Q: The target is a PepSY domain-containing protein from Elstera, with this sequence: MLRFASAALALTLIAGGASAATLCKPAATPVSEDSVREMLTGKGYKDLKFGKDDGCMEAKGHNAAGKRVEIYIDPANGQIVKVKGE

The starting nanobody, numbered sequentially along the chain, is: QVQLVETGGGLVQAGGSLRLSCAASGRTFSNLAIAWFRQAPGTEREFVALISMRGRTNYADSVKGRFVISRDNDKNMAYLQMNSLKSEDTAIYYCGASDFLVLDRAPLPENYQYWGQGTQVTVSS

A: All structures and outcomes here are computed predictions, with no binding measurements behind them.

Q: The first candidate has L103F and D104N in the binder's CDR3. How does it compare with the start?

A: Predicted affinity is lower. L103 only grazes the target's S35 and E38, while D104 hydrogen bonds to its S32 and S35. Asparagine keeps aspartate's shape but lacks the charge, which may weaken those bonds. The candidate cannot be placed reliably, however, so its contacts are unknown. The start remains the incumbent.

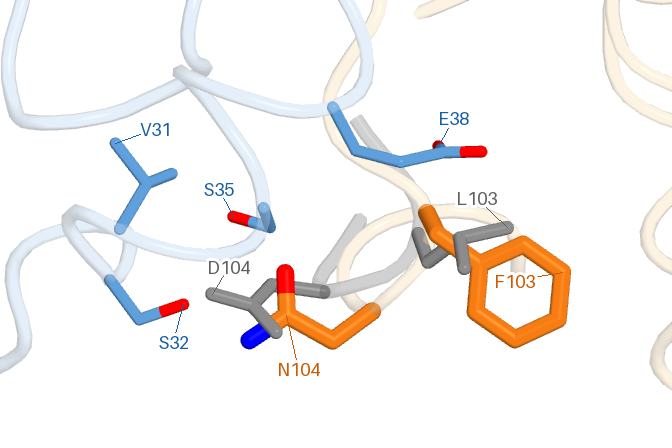
L103F and D104N overlaid on the earlier pose near target S32, S35 and E38, with old side chains gray, new ones orange and target residues blue. Each close-up shows one of several predicted models, with close polar atoms joined by dashes; only those that persist from model to model count as bonds in the text.

Q: What about F100Q alone, also in CDR3?

A: It is predicted to strengthen binding greatly. F100 lies against the target's M39 and Q79. Glutamine keeps the M39 contact and hydrogen bonds to Q79 and the backbone of I80, while the binder's D104 gains contact with target V31. The amide probably satisfies polar groups that a phenyl ring cannot. This candidate becomes the incumbent.

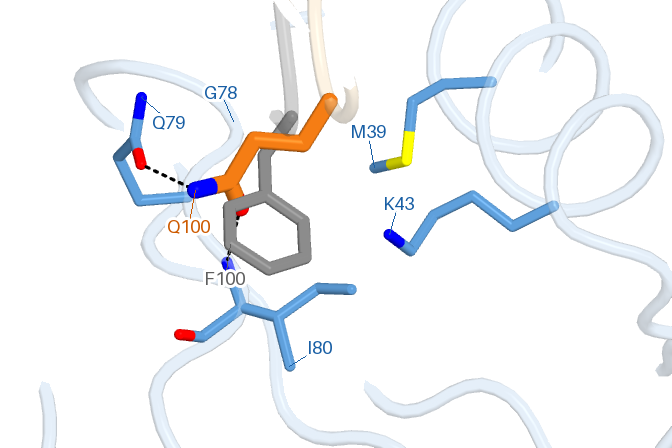
F100Q beside target M39, Q79 and I80.

Q: Next are M53T in CDR2 and V102Q in CDR3.

A: They underperform badly in silico. In the incumbent, M53 rests on the target's M39, G42 and K43, and V102 nestles among its V31, S35, V36, M39 and G78. No dependable pose emerges, but shortening one nonpolar side chain and making the other polar could each cost hydrophobic contact.

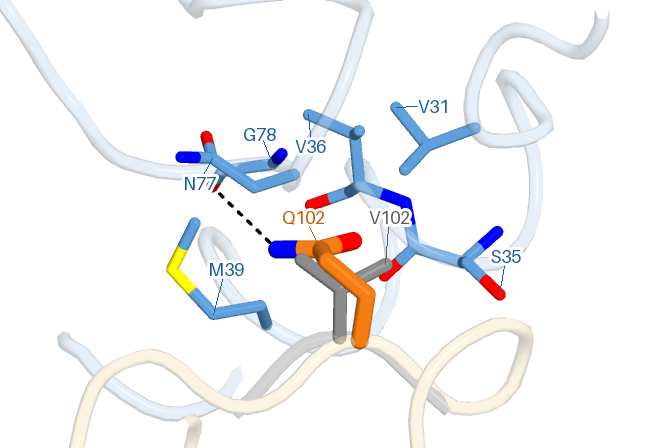
V102Q among target V31, S35, V36, M39 and G78.

Q: And two tyrosines, D104Y and R105Y?

A: These are expected to hurt severely, and the binder's position becomes uncertain. Besides replacing D104, they remove R105, which hydrogen bonds to the target backbone at T29 and A76 and touches V31 and N77. Rigid rings probably cannot reproduce either set of bonds.

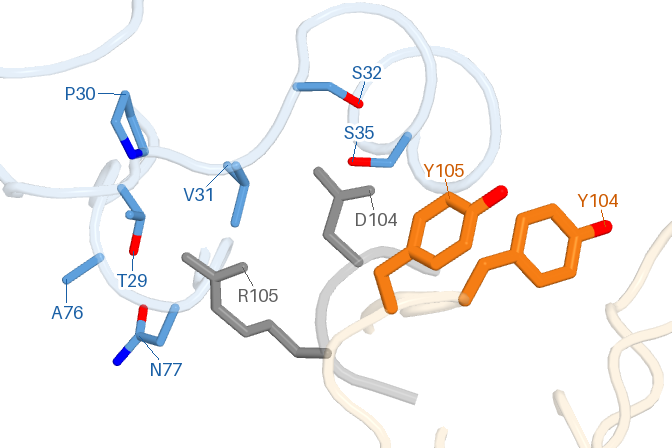
D104Y and R105Y overlaid on the earlier pose near target T29, S32, S35 and A76.

Q: How does L101H with D104S fare?

A: Predicted affinity is much lower, with no trustworthy placement. L101 in CDR3 merely brushes the target's M39, so it has little contact to lose. Serine is shorter than aspartate and may not bridge the target's two serines.

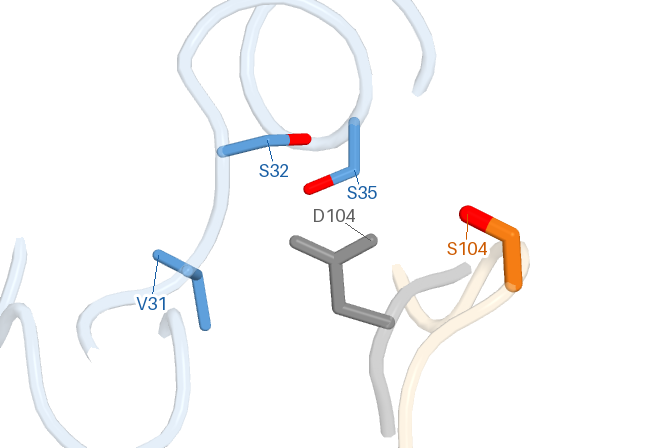
D104S overlaid on the earlier pose beside target V31, S32 and S35.

Q: Suppose D104S is paired with L103T instead.

A: This too is predicted to weaken binding sharply, leaving the pose unresolved. L103 makes only faint contacts, and D104S is common to both candidates. That points toward the lost aspartate, though it does not isolate it.

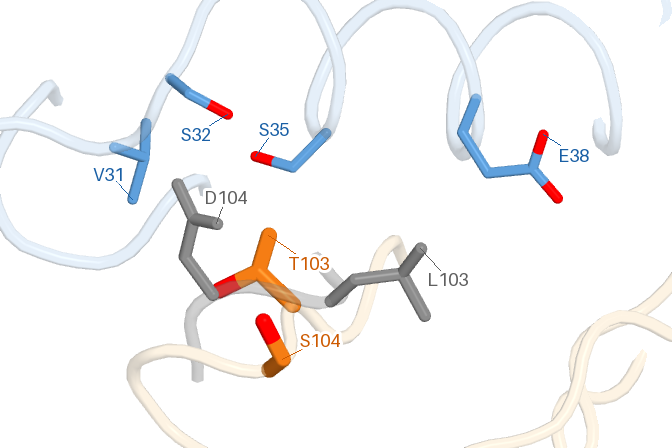
L103T and D104S overlaid on the earlier pose near target S32, S35 and E38.

Q: What do N31K in CDR1 and R54E in CDR2 do?

A: They underperform in silico. R54 lies along the target helix at E38, T41 and G42, forming a salt bridge with E38. Glutamate retains only G42, where it adds a backbone hydrogen bond, and is plausibly repelled by E38. The binder's K31 skims target G42 and K43, little more than N31 manages with G42.

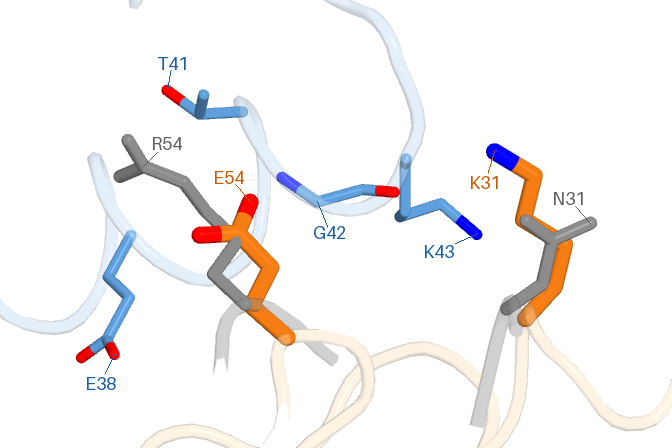
N31K and R54E near target E38, T41, G42 and K43.

Q: How about the conservative pair V102L and R105K?

A: It is expected to hurt a great deal, and no credible pose is found. Leucine may be too bulky for valine's site. Lysine keeps the charge but lacks arginine's broad guanidinium group, which can donate hydrogen bonds to separate loops at once. Either could be responsible.

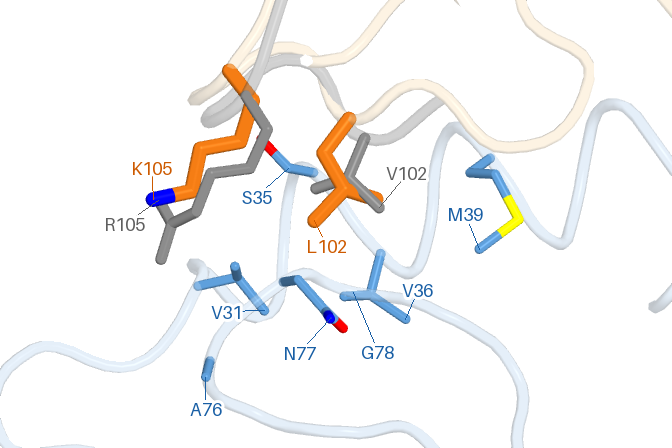
V102L and R105K near target V31, V36, M39, A76 and N77.

Q: And M53F with R54K?

A: Predicted affinity drops. F53 still meets the target's M39 and G42 but loses K43. K54 touches only E38, giving up the salt bridge and the contacts with T41 and G42. Covering less of the helix is a likely cause, and keeping a positive charge does not prevent it.

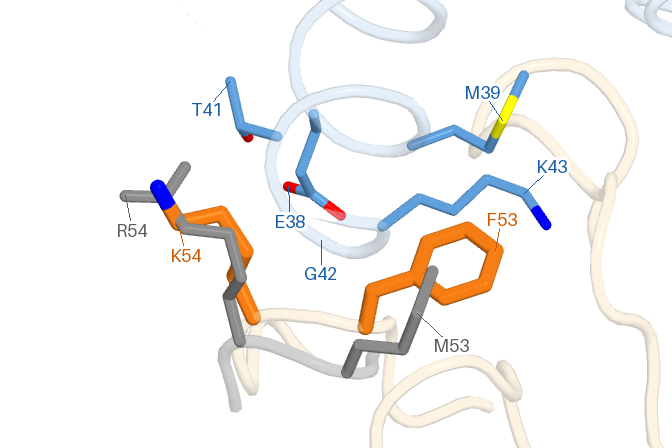
M53F and R54K along target E38, M39, T41, G42 and K43.

Q: The next candidate combines N31S and D104T.

A: It falls far behind the incumbent in silico and has no settled pose. The binder's N31 scarcely reaches target G42, so the likelier cause is threonine, whose short, neutral side chain may not reproduce D104's hydrogen bonds.

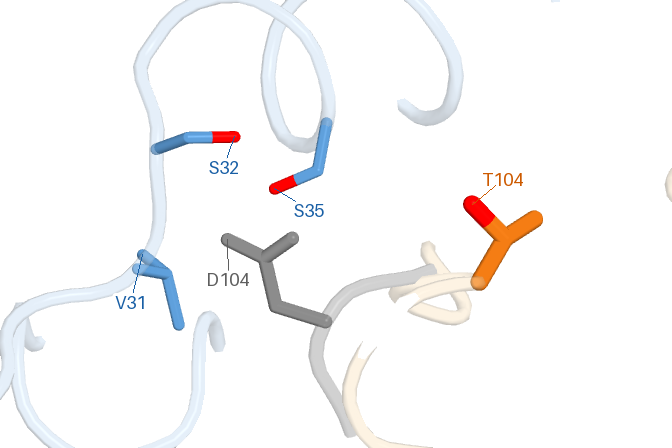
D104T overlaid on the earlier pose beside target V31, S32 and S35.

Q: What happens with D99S and D104G, both in CDR3?

A: They are predicted to weaken binding greatly, with no reliable arrangement to inspect. D99 has a backbone hydrogen bond with the target's K43, which serine could in principle keep. Glycine removes the side chain at 104 altogether and may also loosen the loop.

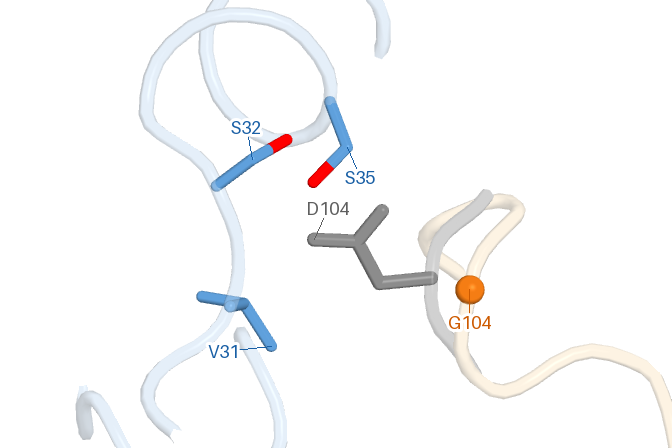
D104G beside target V31, S32 and S35.

Q: What about S52L in CDR2 with D104Q?

A: Predicted affinity falls steeply, and the binder's placement is in doubt. S52 hydrogen bonds to the target's E38, which leucine's side chain cannot do. Glutamine is longer than aspartate and uncharged, so two polar attachments may be disturbed together.

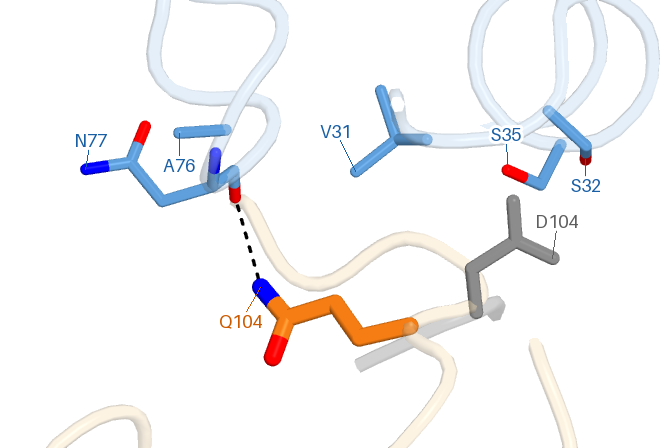
D104Q near target V31, S32 and S35.

Q: And R54Y with L101D?

A: The pair is expected to hurt heavily and yields no convincing pose. Tyrosine cannot form R54's salt bridge with target E38, and its ring may fit the helix poorly. Aspartate puts a charge near the target's nonpolar M39. Their effects cannot be separated.

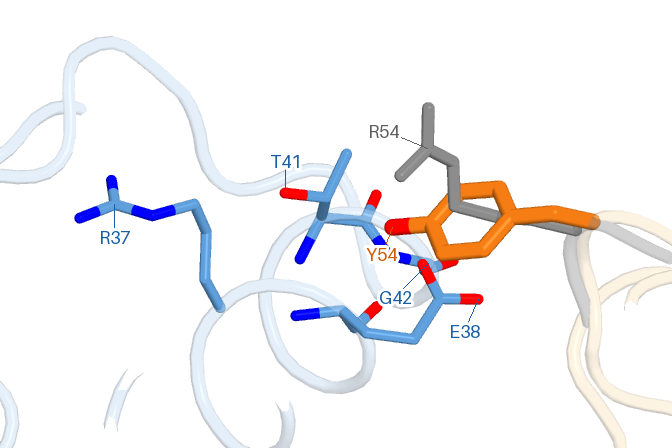
R54Y overlaid on the earlier pose near target E38, T41 and G42.

Q: How do R56K in CDR2 and L103Y perform?

A: They outperform the incumbent in silico. K56 touches the target's E38 just as R56 does. Where L103 only grazes the helix, tyrosine lies against D34, S35 and E38, probably helped by its broad ring and polar tip. The gain comes despite R54 losing its salt bridge with E38. Both mutations enter the new incumbent, though neither is tested alone.

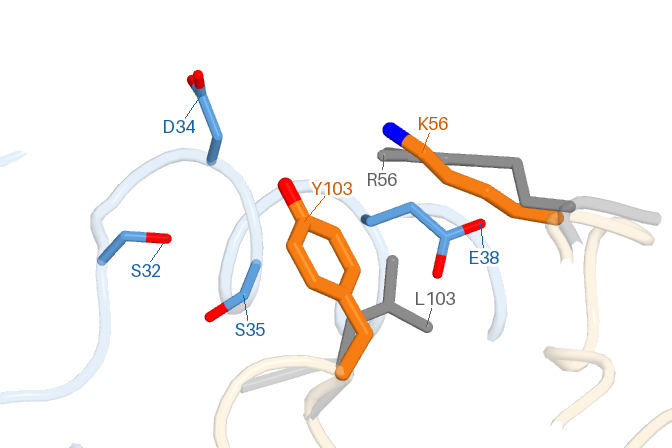
R56K and L103Y near target D34, S35 and E38.

Q: What follows from Q100L and V102K?

A: Predicted affinity is far lower, and the pose cannot be trusted. Leucine lacks the amide with which Q100 bonds to the target's I80 backbone. Lysine brings a long, charged side chain to V102's largely nonpolar site, where burying it is probably costly.

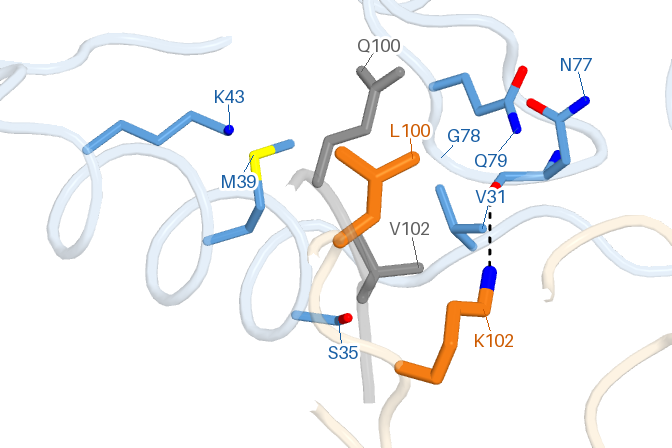
Q100L and V102K near target V31, M39, G78 and Q79.

Q: Next come R54M and D99E.

A: These are expected to help. M54 covers the target's E38, T41 and G42 as R54 does, and the incumbent has no salt bridge there to lose. E99 keeps the backbone hydrogen bond with K43, while D104 loses its contact with V31. The contacts do not explain the gain, but they suggest position 54 needs no charge. The candidate takes over as incumbent.

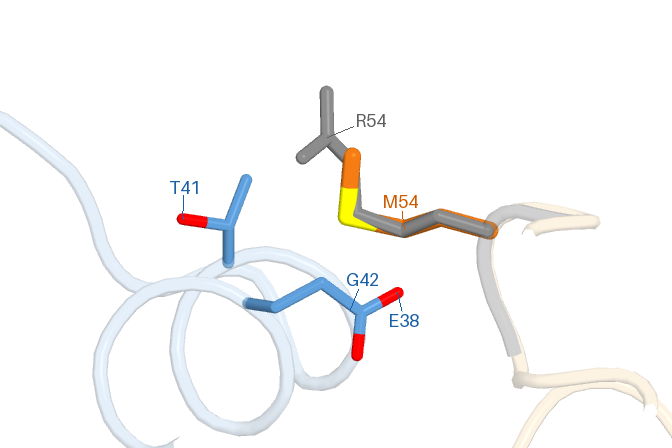
R54M against target E38, T41 and G42.

Q: And N58T in CDR2 with L101V?

A: They are predicted to strengthen binding. Neither residue at 58 makes steady target contact, and V101 brushes M39 as lightly as L101. Nearby, Y103 and D104 gain backbone hydrogen bonds with the target's S35, while D104's earlier bond to that serine disappears. The effect may be indirect, through the shape of CDR3. Both mutations join the incumbent.

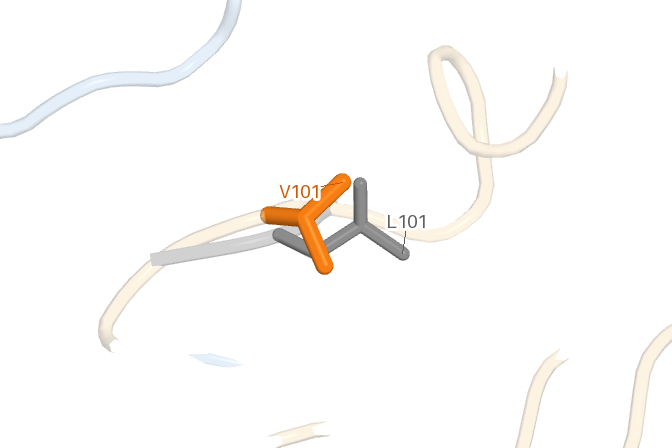
L101V, with no target residue close enough to be drawn.

Q: What about E99Y and V102Y?

A: They underperform by a wide margin in silico, without a dependable pose. E99's backbone bond with target K43 need not rely on its side chain. The more obvious suspect is a large ring crowding the space valine fills between the target's helix and loops.

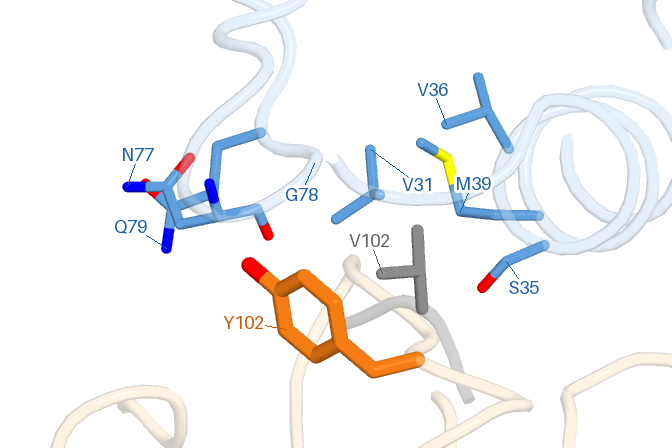
V102Y overlaid on the earlier pose among target V31, S35, V36, M39 and G78.

Q: And V102A with R105L?

A: They are predicted to weaken binding substantially. Alanine still touches the target's S35 and V36 but loses V31, M39 and G78. Leucine keeps V31 and N77 but loses the backbone bonds to T29 and A76. New hydrogen bonds from Q100 to Q79 and from D104 to S35 apparently do not compensate. The incumbent stands.

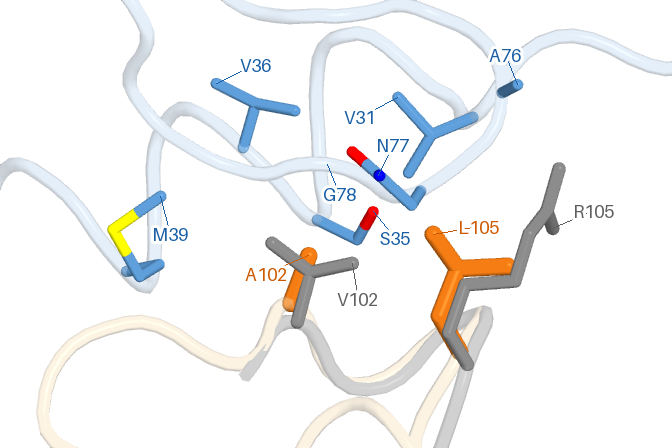
V102A and R105L near target V31, S35, V36, A76 and N77.

Q: Which design is best overall?

A: It is the incumbent carrying R54M, R56K, N58T, D99E, F100Q, L101V and L103Y. Its interface is confidently modelled, and its predicted affinity is far higher than the start's.

Its sequence is: QVQLVETGGGLVQAGGSLRLSCAASGRTFSNLAIAWFRQAPGTEREFVALISMMGKTTYADSVKGRFVISRDNDKNMAYLQMNSLKSEDTAIYYCGASEQVVYDRAPLPENYQYWGQGTQVTVSS

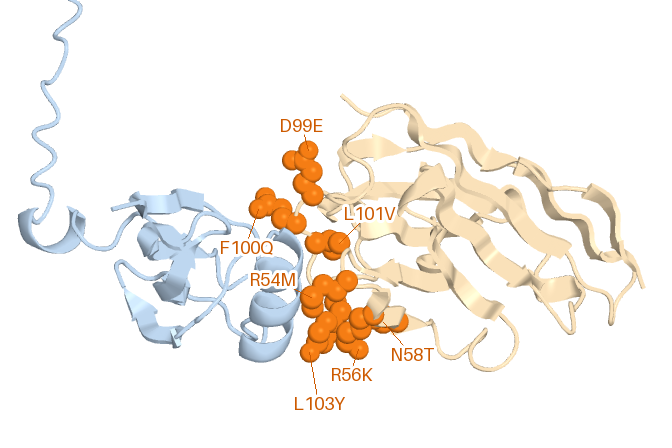
The whole final complex, with the target pale blue, the binder pale orange and side chains that differ from the start as orange spheres.

Q: What does this target want from a binder?

A: The predictions favor a CDR3 that spans the target's helix and neighboring loops. It needs a compact hydrophobic valine at 102, an aspartate at 104 to hydrogen bond around target S32 and S35, and an arginine at 105 to reach the T29 and A76 backbone. Glutamine at 100, bonding to the I80 backbone, is the one gain traceable to a single mutation. Tyrosine at 103 adds helix coverage, and position 99 holds K43 through a backbone bond.

In CDR2, the predictions favor serine at 52 to bond with target E38, lysine at 56 beside that glutamate, and flexible methionines at 53 and 54 along the helix.

They argue against resizing V102 or making it polar, replacing D104 or R105 even conservatively, and placing an acid at 54 or a nonpolar residue at 100. Most of these warnings come from paired mutations, so the repeated pattern is firmer than the blame on any one substitution.